# Changing a minibinder against a Bacillota transcriptional repressor

The target is a transcriptional repressor from Bacillota, or possibly one domain of it.

Target sequence: MTKVELAYSILAENGYKTTEPRKVLLNFLDEDENKHLSCDEIYDRISDTNPNIGIATVYRNMQLFEELNIATKLTLDDGIARYELSDFGDGTHMHHHLVCLNCNKLIEVKEDLLGVLEKEIEKEHNFKIVDHDLKFFGICEDCE

Starting binder: GDYEPVPVRVRLESGRDIPFTLLVPDDGNFDDKMLEAAARQVLRNLGITVKAARLAFDRGDIVIVVEQ

Nothing here is measured: all structures and outcomes are computed predictions.

## Trial 1: D27W

The template, meaning the best design so far, begins as the starting binder. Its loop residue D27 only grazes target T19 and P21. Does D27W leave the predicted affinity intact?

Prediction: Yes, it is about the same, and the template stays. W27 gains a backbone hydrogen bond to target T19, but its large ring finds no steady packing, which may be why it adds nothing.

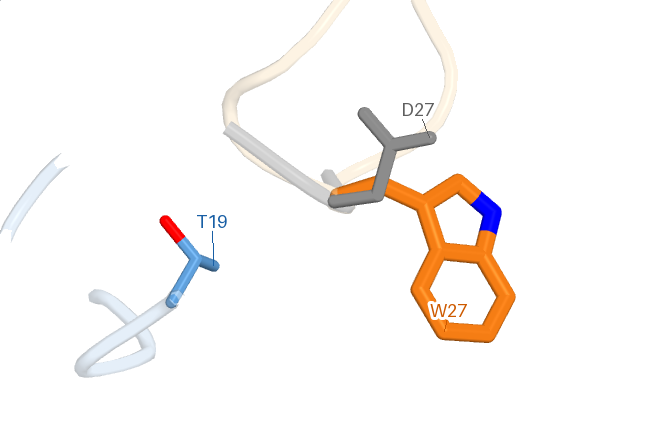
D27W beside target T19, with the old side chain gray, the new one orange and the target blue. These views use one predicted model apiece and draw its polar contacts as dashes; the text goes by what most predictions agree on, which may be fewer bonds.

## Trial 2: R59Q

Binder R59, in a loop, makes a backbone hydrogen bond to target K73. Is complex formation favoured or disfavoured by R59Q?

Prediction: Neither, so R59 stays. Q59 keeps the bond, and binder F30 gains packing against target T57. A bond made through the backbone probably has little need of arginine's charge.

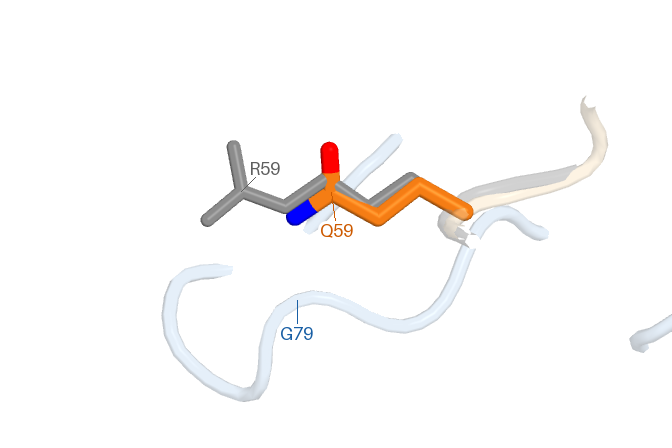
R59Q shown with target G79.

## Trial 3: F57V + R59K

F57, on the binder's third strand, lies against target I55, A56 and Y59, while binder R59 hydrogen-bonds to target K73. With F57V + R59K, would you expect a stronger or weaker binder?

Prediction: Weaker, and neither change is kept. The binder cannot be placed reliably on the target. Since position 59 tolerates glutamine, losing the aromatic ring at 57 is the likelier cause, though this trial does not separate the two.

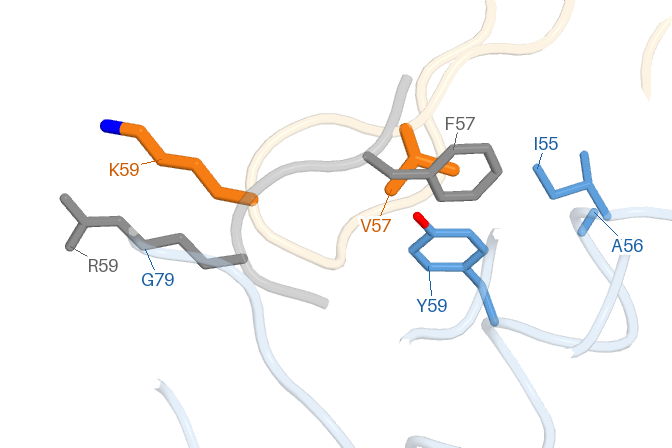
F57V + R59K with target I55, A56, Y59 and G79.

## Trial 4: E4S

E4, on the binder's first strand, rests against target Y16 and forms salt bridges with target R22 and R60. Does the modelled affinity survive E4S intact?

Prediction: No, it drops, and E4 stays. The bound arrangement becomes uncertain. Serine is short and neutral, so it probably cannot replace a carboxylate's attraction to these arginines.

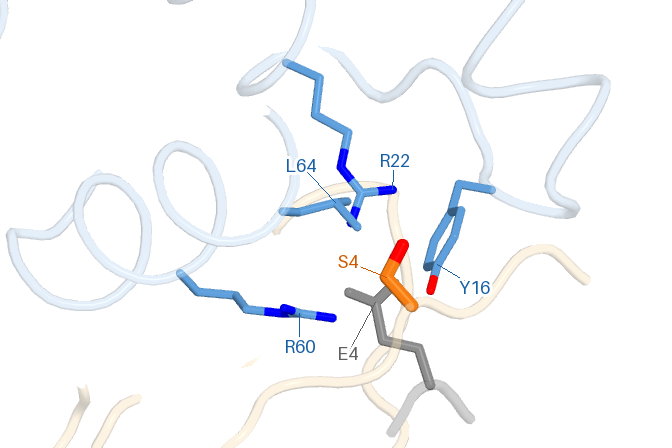
E4S laid onto the template's pose, with target Y16, R22, R60 and L64.

## Trial 5: D27S

Binder D27 sits in a loop, only just within reach of target T19 and P21. Does D27S favour or disfavour the complex?

Prediction: Neither; formation is essentially unaffected and the template stands. S27 brushes the same residues, and binder F30 gains packing on target T57. With aspartate, tryptophan and serine all comparable, this side chain seems to matter little.

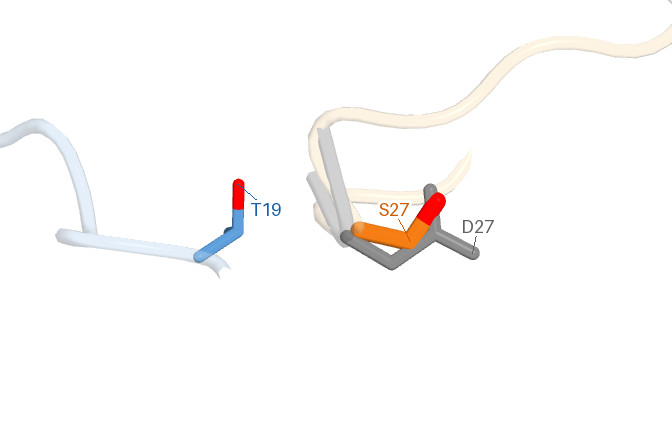
D27S beside target T19.

## Trial 6: P5E + G60Y

Binder P5, on the first strand, makes a backbone hydrogen bond to target R60. The binder's loop residue G60 skims target Y59, A81 and Y83. Would P5E + G60Y make the predicted binding stronger or weaker?

Prediction: Neither, and the pair is set aside. Y60 packs against target M62, Q63 and Y83 and hydrogen-bonds to target E66 and Y83. However, E5 has no lasting contact, binder E4 loses target Y16 and R22, and binder V6 loses target R60. Gains at the loop may be offset by losses along the strand.

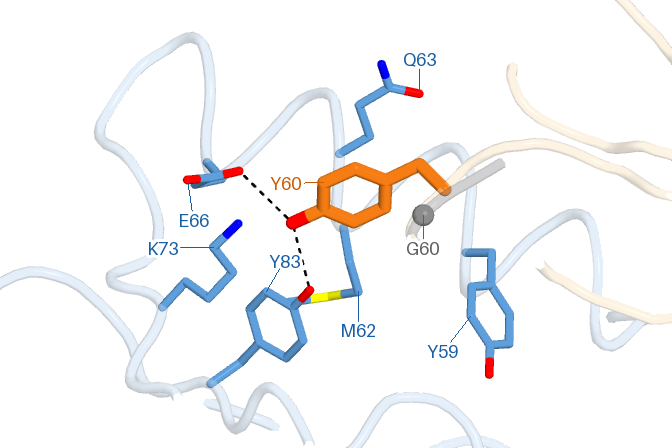
G60Y with target Y59, M62, Q63, E66, K73 and Y83, the old binder laid onto the new pose.

## Trial 7: P7L + F57I

Binder P7, on the first strand, lightly touches target R60 and Q63, while binder F57 covers target I55, A56 and Y59. Does P7L + F57I preserve the computed affinity?

Prediction: No, it falls, and both changes are dropped. No dependable pose emerges. Isoleucine is hydrophobic but, like valine, branches near the backbone and may substitute poorly for a flat ring. P7L could also contribute.

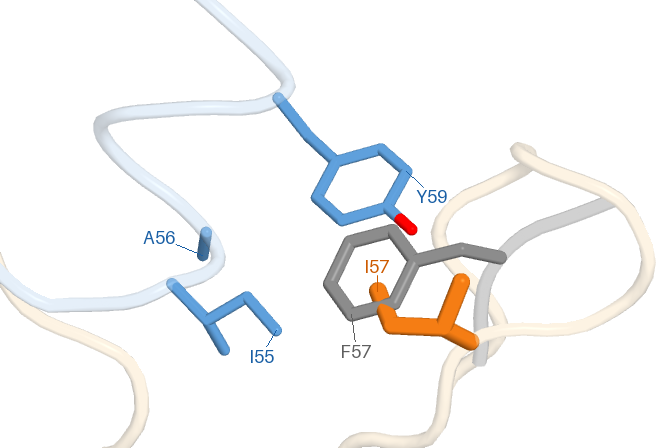
F57I with target I55, A56 and Y59.

## Trial 8: F30W + F57P

The binder's loop residue F30 packs against target R60 and makes a backbone hydrogen bond to target T57. Binder F57 contacts target I55, A56 and Y59. Is complex formation favoured or disfavoured by F30W + F57P?

Prediction: Neither, so the template is unchanged. W30 keeps the old contacts and adds packing on target T57, while P57 still reaches target I55 and Y59. Binder I62 gains target Y59, and binder R59 trades its bond to target K73 for packing on G79. The ring at 57 is thus replaceable in this combination, perhaps because the new packing compensates.

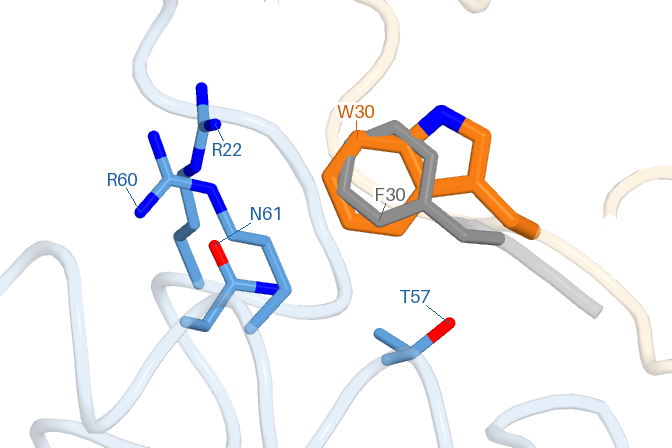
F30W with target R22, T57, R60 and N61.

## Trial 9: E4D + F30L

Binder E4 touches target Y16 and pairs with R22 and R60; binder F30 meets target T57 and R60. If E4D + F30L shrinks both side chains, would you expect a stronger or weaker binder?

Prediction: Stronger, and this becomes the template. D4 keeps target Y16 and R60 but not R22, and L30 adds packing on target A56. Binder G1 gains a backbone-to-backbone bond with target G15, while binder P5 loses its bond to target R60. Binder D26 exchanges its packing and salt bridge with target K17 for a bond to that residue's backbone and packing on target Y16. The smaller side chains may let the binder settle differently, but this trial credits neither alone.

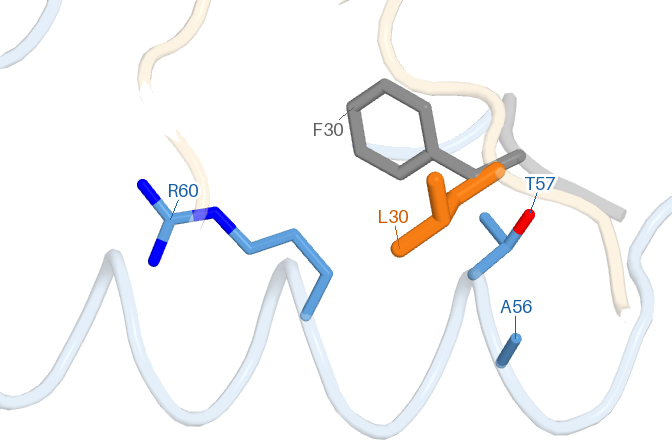
F30L with target A56, T57 and R60.

## Trial 10: D4E

Binder D4 now lies against target Y16 and forms a salt bridge with target R60. Does D4E, which restores glutamate while keeping L30, leave the predicted affinity intact?

Prediction: No, it drops, so D4 stays. E4 regains the salt bridge to target R22, but binder G1 loses target G15, and binder P5 and D26 revert to their earlier contacts. This isolates a benefit of aspartate alongside L30: its shorter reach seems to suit the neighbouring contacts, outweighing an extra salt bridge.

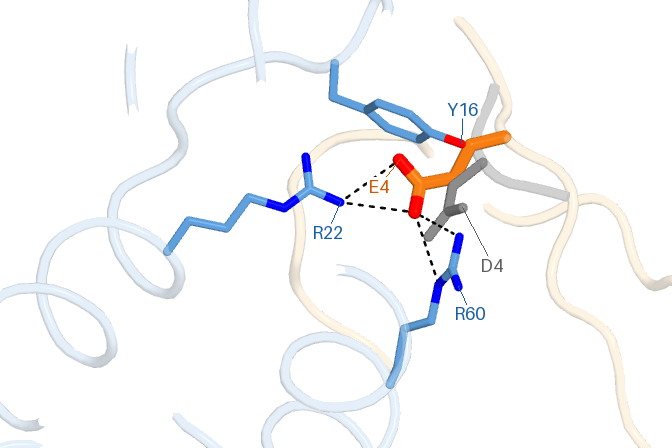
D4E with target Y16, R22 and R60.

## Trial 11: T21V

T21, on the binder's second strand, has no persistent contact with the target. Does T21V favour or disfavour complex formation?

Prediction: Neither, and T21 remains. V21 makes no steady contact either. Both residues suit a strand, so a similarly shaped replacement away from the interface probably alters little.

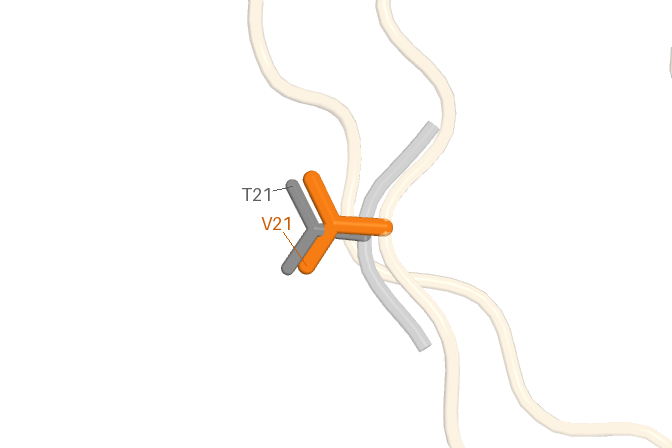
T21V, with no target residue near enough to draw.

## Trial 12: F57V

In the current template, binder F57 presses against target I55 and Y59. With F57V alone, would you call the modelled binder stronger or weaker?

Prediction: Much weaker, and F57 is retained. The complex has no trustworthy pose. This time the loss belongs to position 57 alone, and valine is probably too short to cover the hydrophobic patch that the ring occupies.

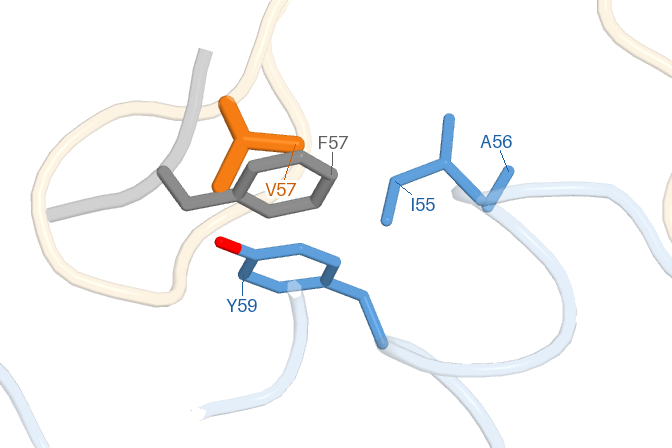
F57V with target I55, A56 and Y59.

## Trial 13: D61S

D61, on the binder's fourth strand, makes only glancing contact with target Q63. Is the computed affinity intact after D61S?

Prediction: No, it declines, and D61 stays. S61 has no regular partner on the target. So small a difference in contacts does not explain the loss.

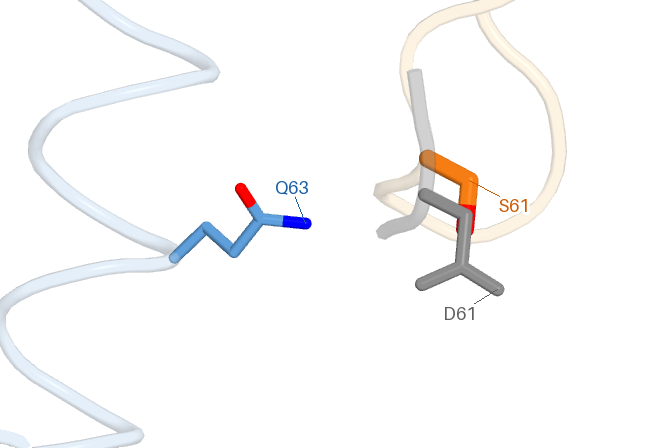
D61S beside target Q63.

## Trial 14: D32E

D32, in the binder's first helix, scarcely reaches target I55 and A56. Is the complex favoured or disfavoured by D32E?

Prediction: Favoured, and E32 joins the template. It makes no steady target contact, so the contacts offer no explanation. Glutamate generally suits helices better than aspartate and might steady the binder's own fold.

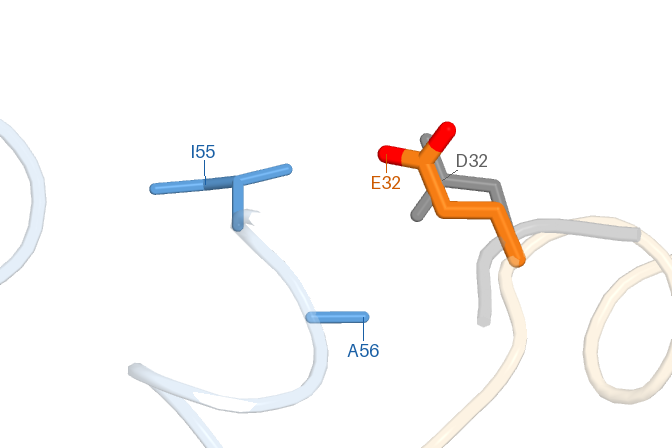
D32E with target I55 and A56.

## Trial 15: L30K + F57K

Binder L30 packs against target A56 and R60, with a backbone bond to target T57. Binder F57 lies on target I55, A56 and Y59. Would you expect L30K + F57K to give a stronger or weaker binder?

Prediction: Far weaker, and both changes are discarded. The binder's placement is uncertain. Putting positive charges against a hydrophobic patch and near target R60 is probably costly, although each lysine's share is unknown.

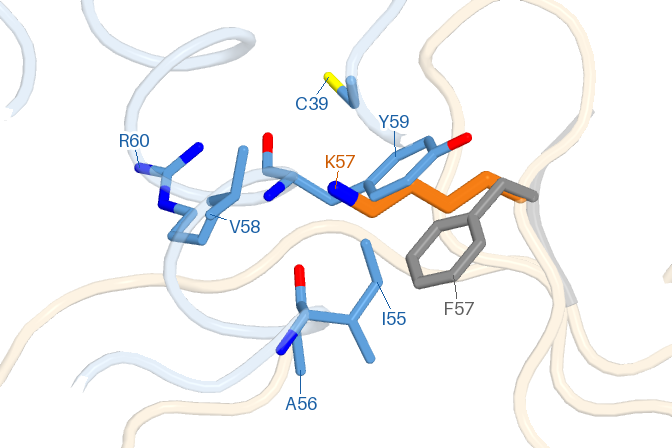
F57K laid onto the template's pose, with target C39, I55, A56, V58, Y59 and R60.

## Trial 16: D26Y + G60K

The binder's loop residue D26 touches target Y16, bonds to the backbone of K17 and forms a salt bridge with R22. Binder G60 grazes target Y59, Q63, A81 and Y83. Does D26Y + G60K leave the predicted affinity intact?

Prediction: No, it drops sharply, and the template stands. There is no reliable pose to inspect. Tyrosine may disrupt the polar contacts at 26, lysine may fit poorly where glycine sits, or both.

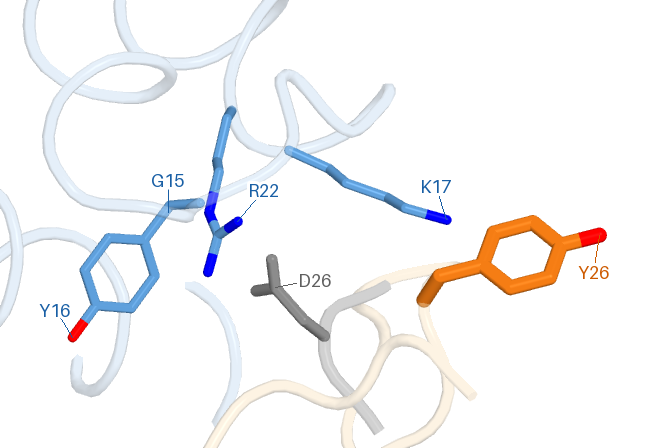
D26Y with target G15, Y16, K17 and R22.

## Trial 17: D26Q

Binder D26 engages target Y16, the backbone of K17 and the charge of R22. Does D26Q favour or disfavour complex formation?

Prediction: Neither, so D26 stays. Q26 hydrogen-bonds to target R22 and the backbones of G15 and K17, and packs against Y16 and K17. Binder D2 gains a salt bridge with target K17, while binder D4 loses target Y16. The new contacts apparently make up for the missing charge at 26.

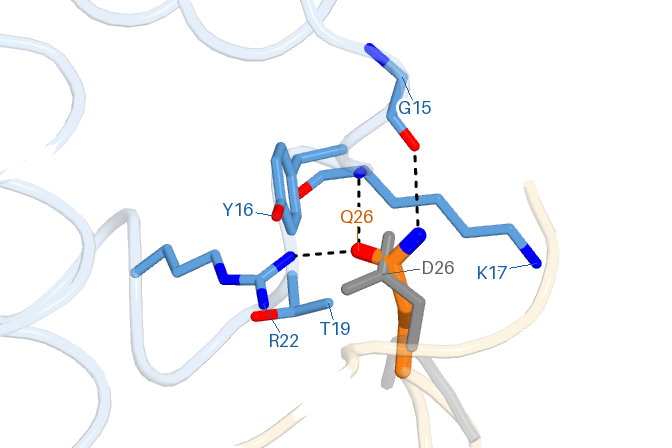
D26Q with target G15, Y16, K17, T19 and R22.

## Trial 18: D4Y + D26Y

Binder D4 and D26 both touch target Y16 and pair with target R22. D4 also pairs with target R60, and D26 bonds to the backbone of target K17. Would D4Y + D26Y make the modelled binding stronger or weaker?

Prediction: Much weaker, and neither tyrosine is kept. The bound arrangement is left in doubt. Replacing both acids with bulky rings probably removes the attraction to the arginines and crowds the site, but neither change can be blamed alone.

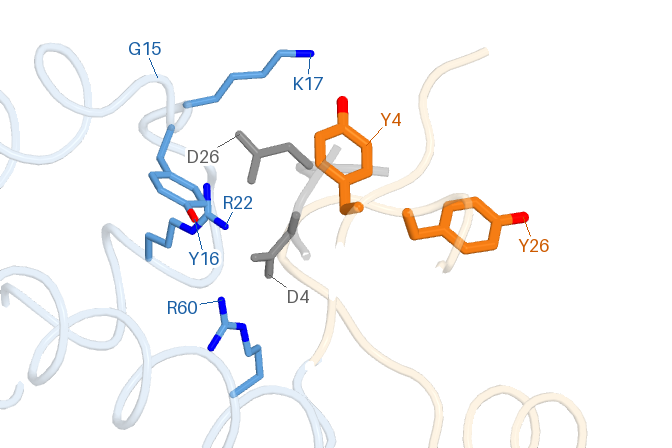
D4Y + D26Y laid onto the template's pose, with target G15, Y16, K17, R22 and R60.

## Trial 19: P5L

Binder P5, on the first strand, now only brushes target Y16 and R60. Does P5L leave the predicted affinity intact?

Prediction: No, it actually increases, and L5 enters the template. L5 makes a backbone hydrogen bond to target R60. Binder L55 gains target Y59, and binder F57 gains target C39 and Y83 while leaving I55. Binder D4 loses target Y16 and R22. Lifting proline's backbone constraint may let the binder reseat, though that may not suffice, since P5E brings no net gain alongside G60Y.

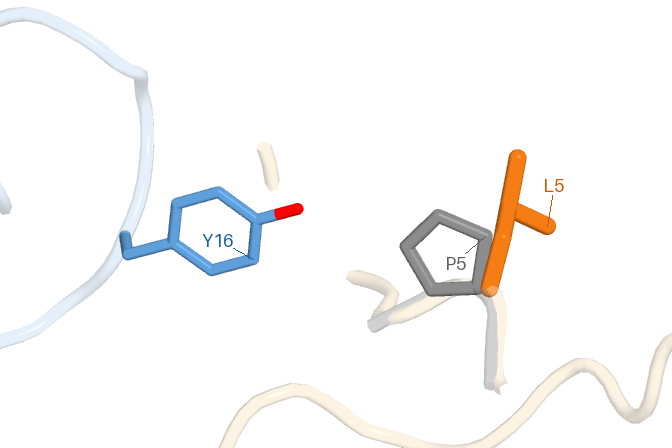
P5L beside target Y16.

## Which design comes out best?

The best design carries E4D + P5L + F30L + D32E. It is predicted to be far better than the starting binder, with a confidently modelled interface.

Final sequence: GDYDLVPVRVRLESGRDIPFTLLVPDDGNLDEKMLEAAARQVLRNLGITVKAARLAFDRGDIVIVVEQ

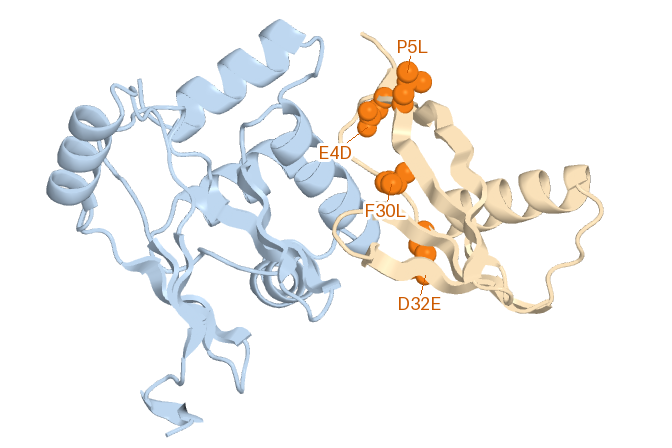
The whole final complex, with the target pale blue, the binder pale orange and the side chains that differ from the start as orange spheres.

## What does this target want from a binder?

The predictions favour a binder that surrounds target R60, with a salt bridge from D4, a backbone bond from L5 and packing from V6, L30 and I62. Binder position 4 does best with a short acid, and position 5 prefers leucine to proline. Position 26 suits a polar side chain, aspartate or glutamine, that can bond to target R22 and the backbone of K17.

They also favour hydrophobic cover around target A56 and Y59, supplied by binder L30, L55, F57 and I62. Phenylalanine is the best-supported choice at 57; proline is tolerated in its one trial, alongside W30. Backbone bonds from binder G1, G28, L30, R59 and G60 complete the interface. Binder E32 and D61 are preferred despite little direct contact, while positions 21, 27 and 59 tolerate the single changes tried.

The predictions argue against serine at binder positions 4 and 61 and valine at 57. Lysine at 30, 57 or 60, tyrosine at 4 or 26, and P7L + F57I also warrant caution, although those losses all come from paired changes.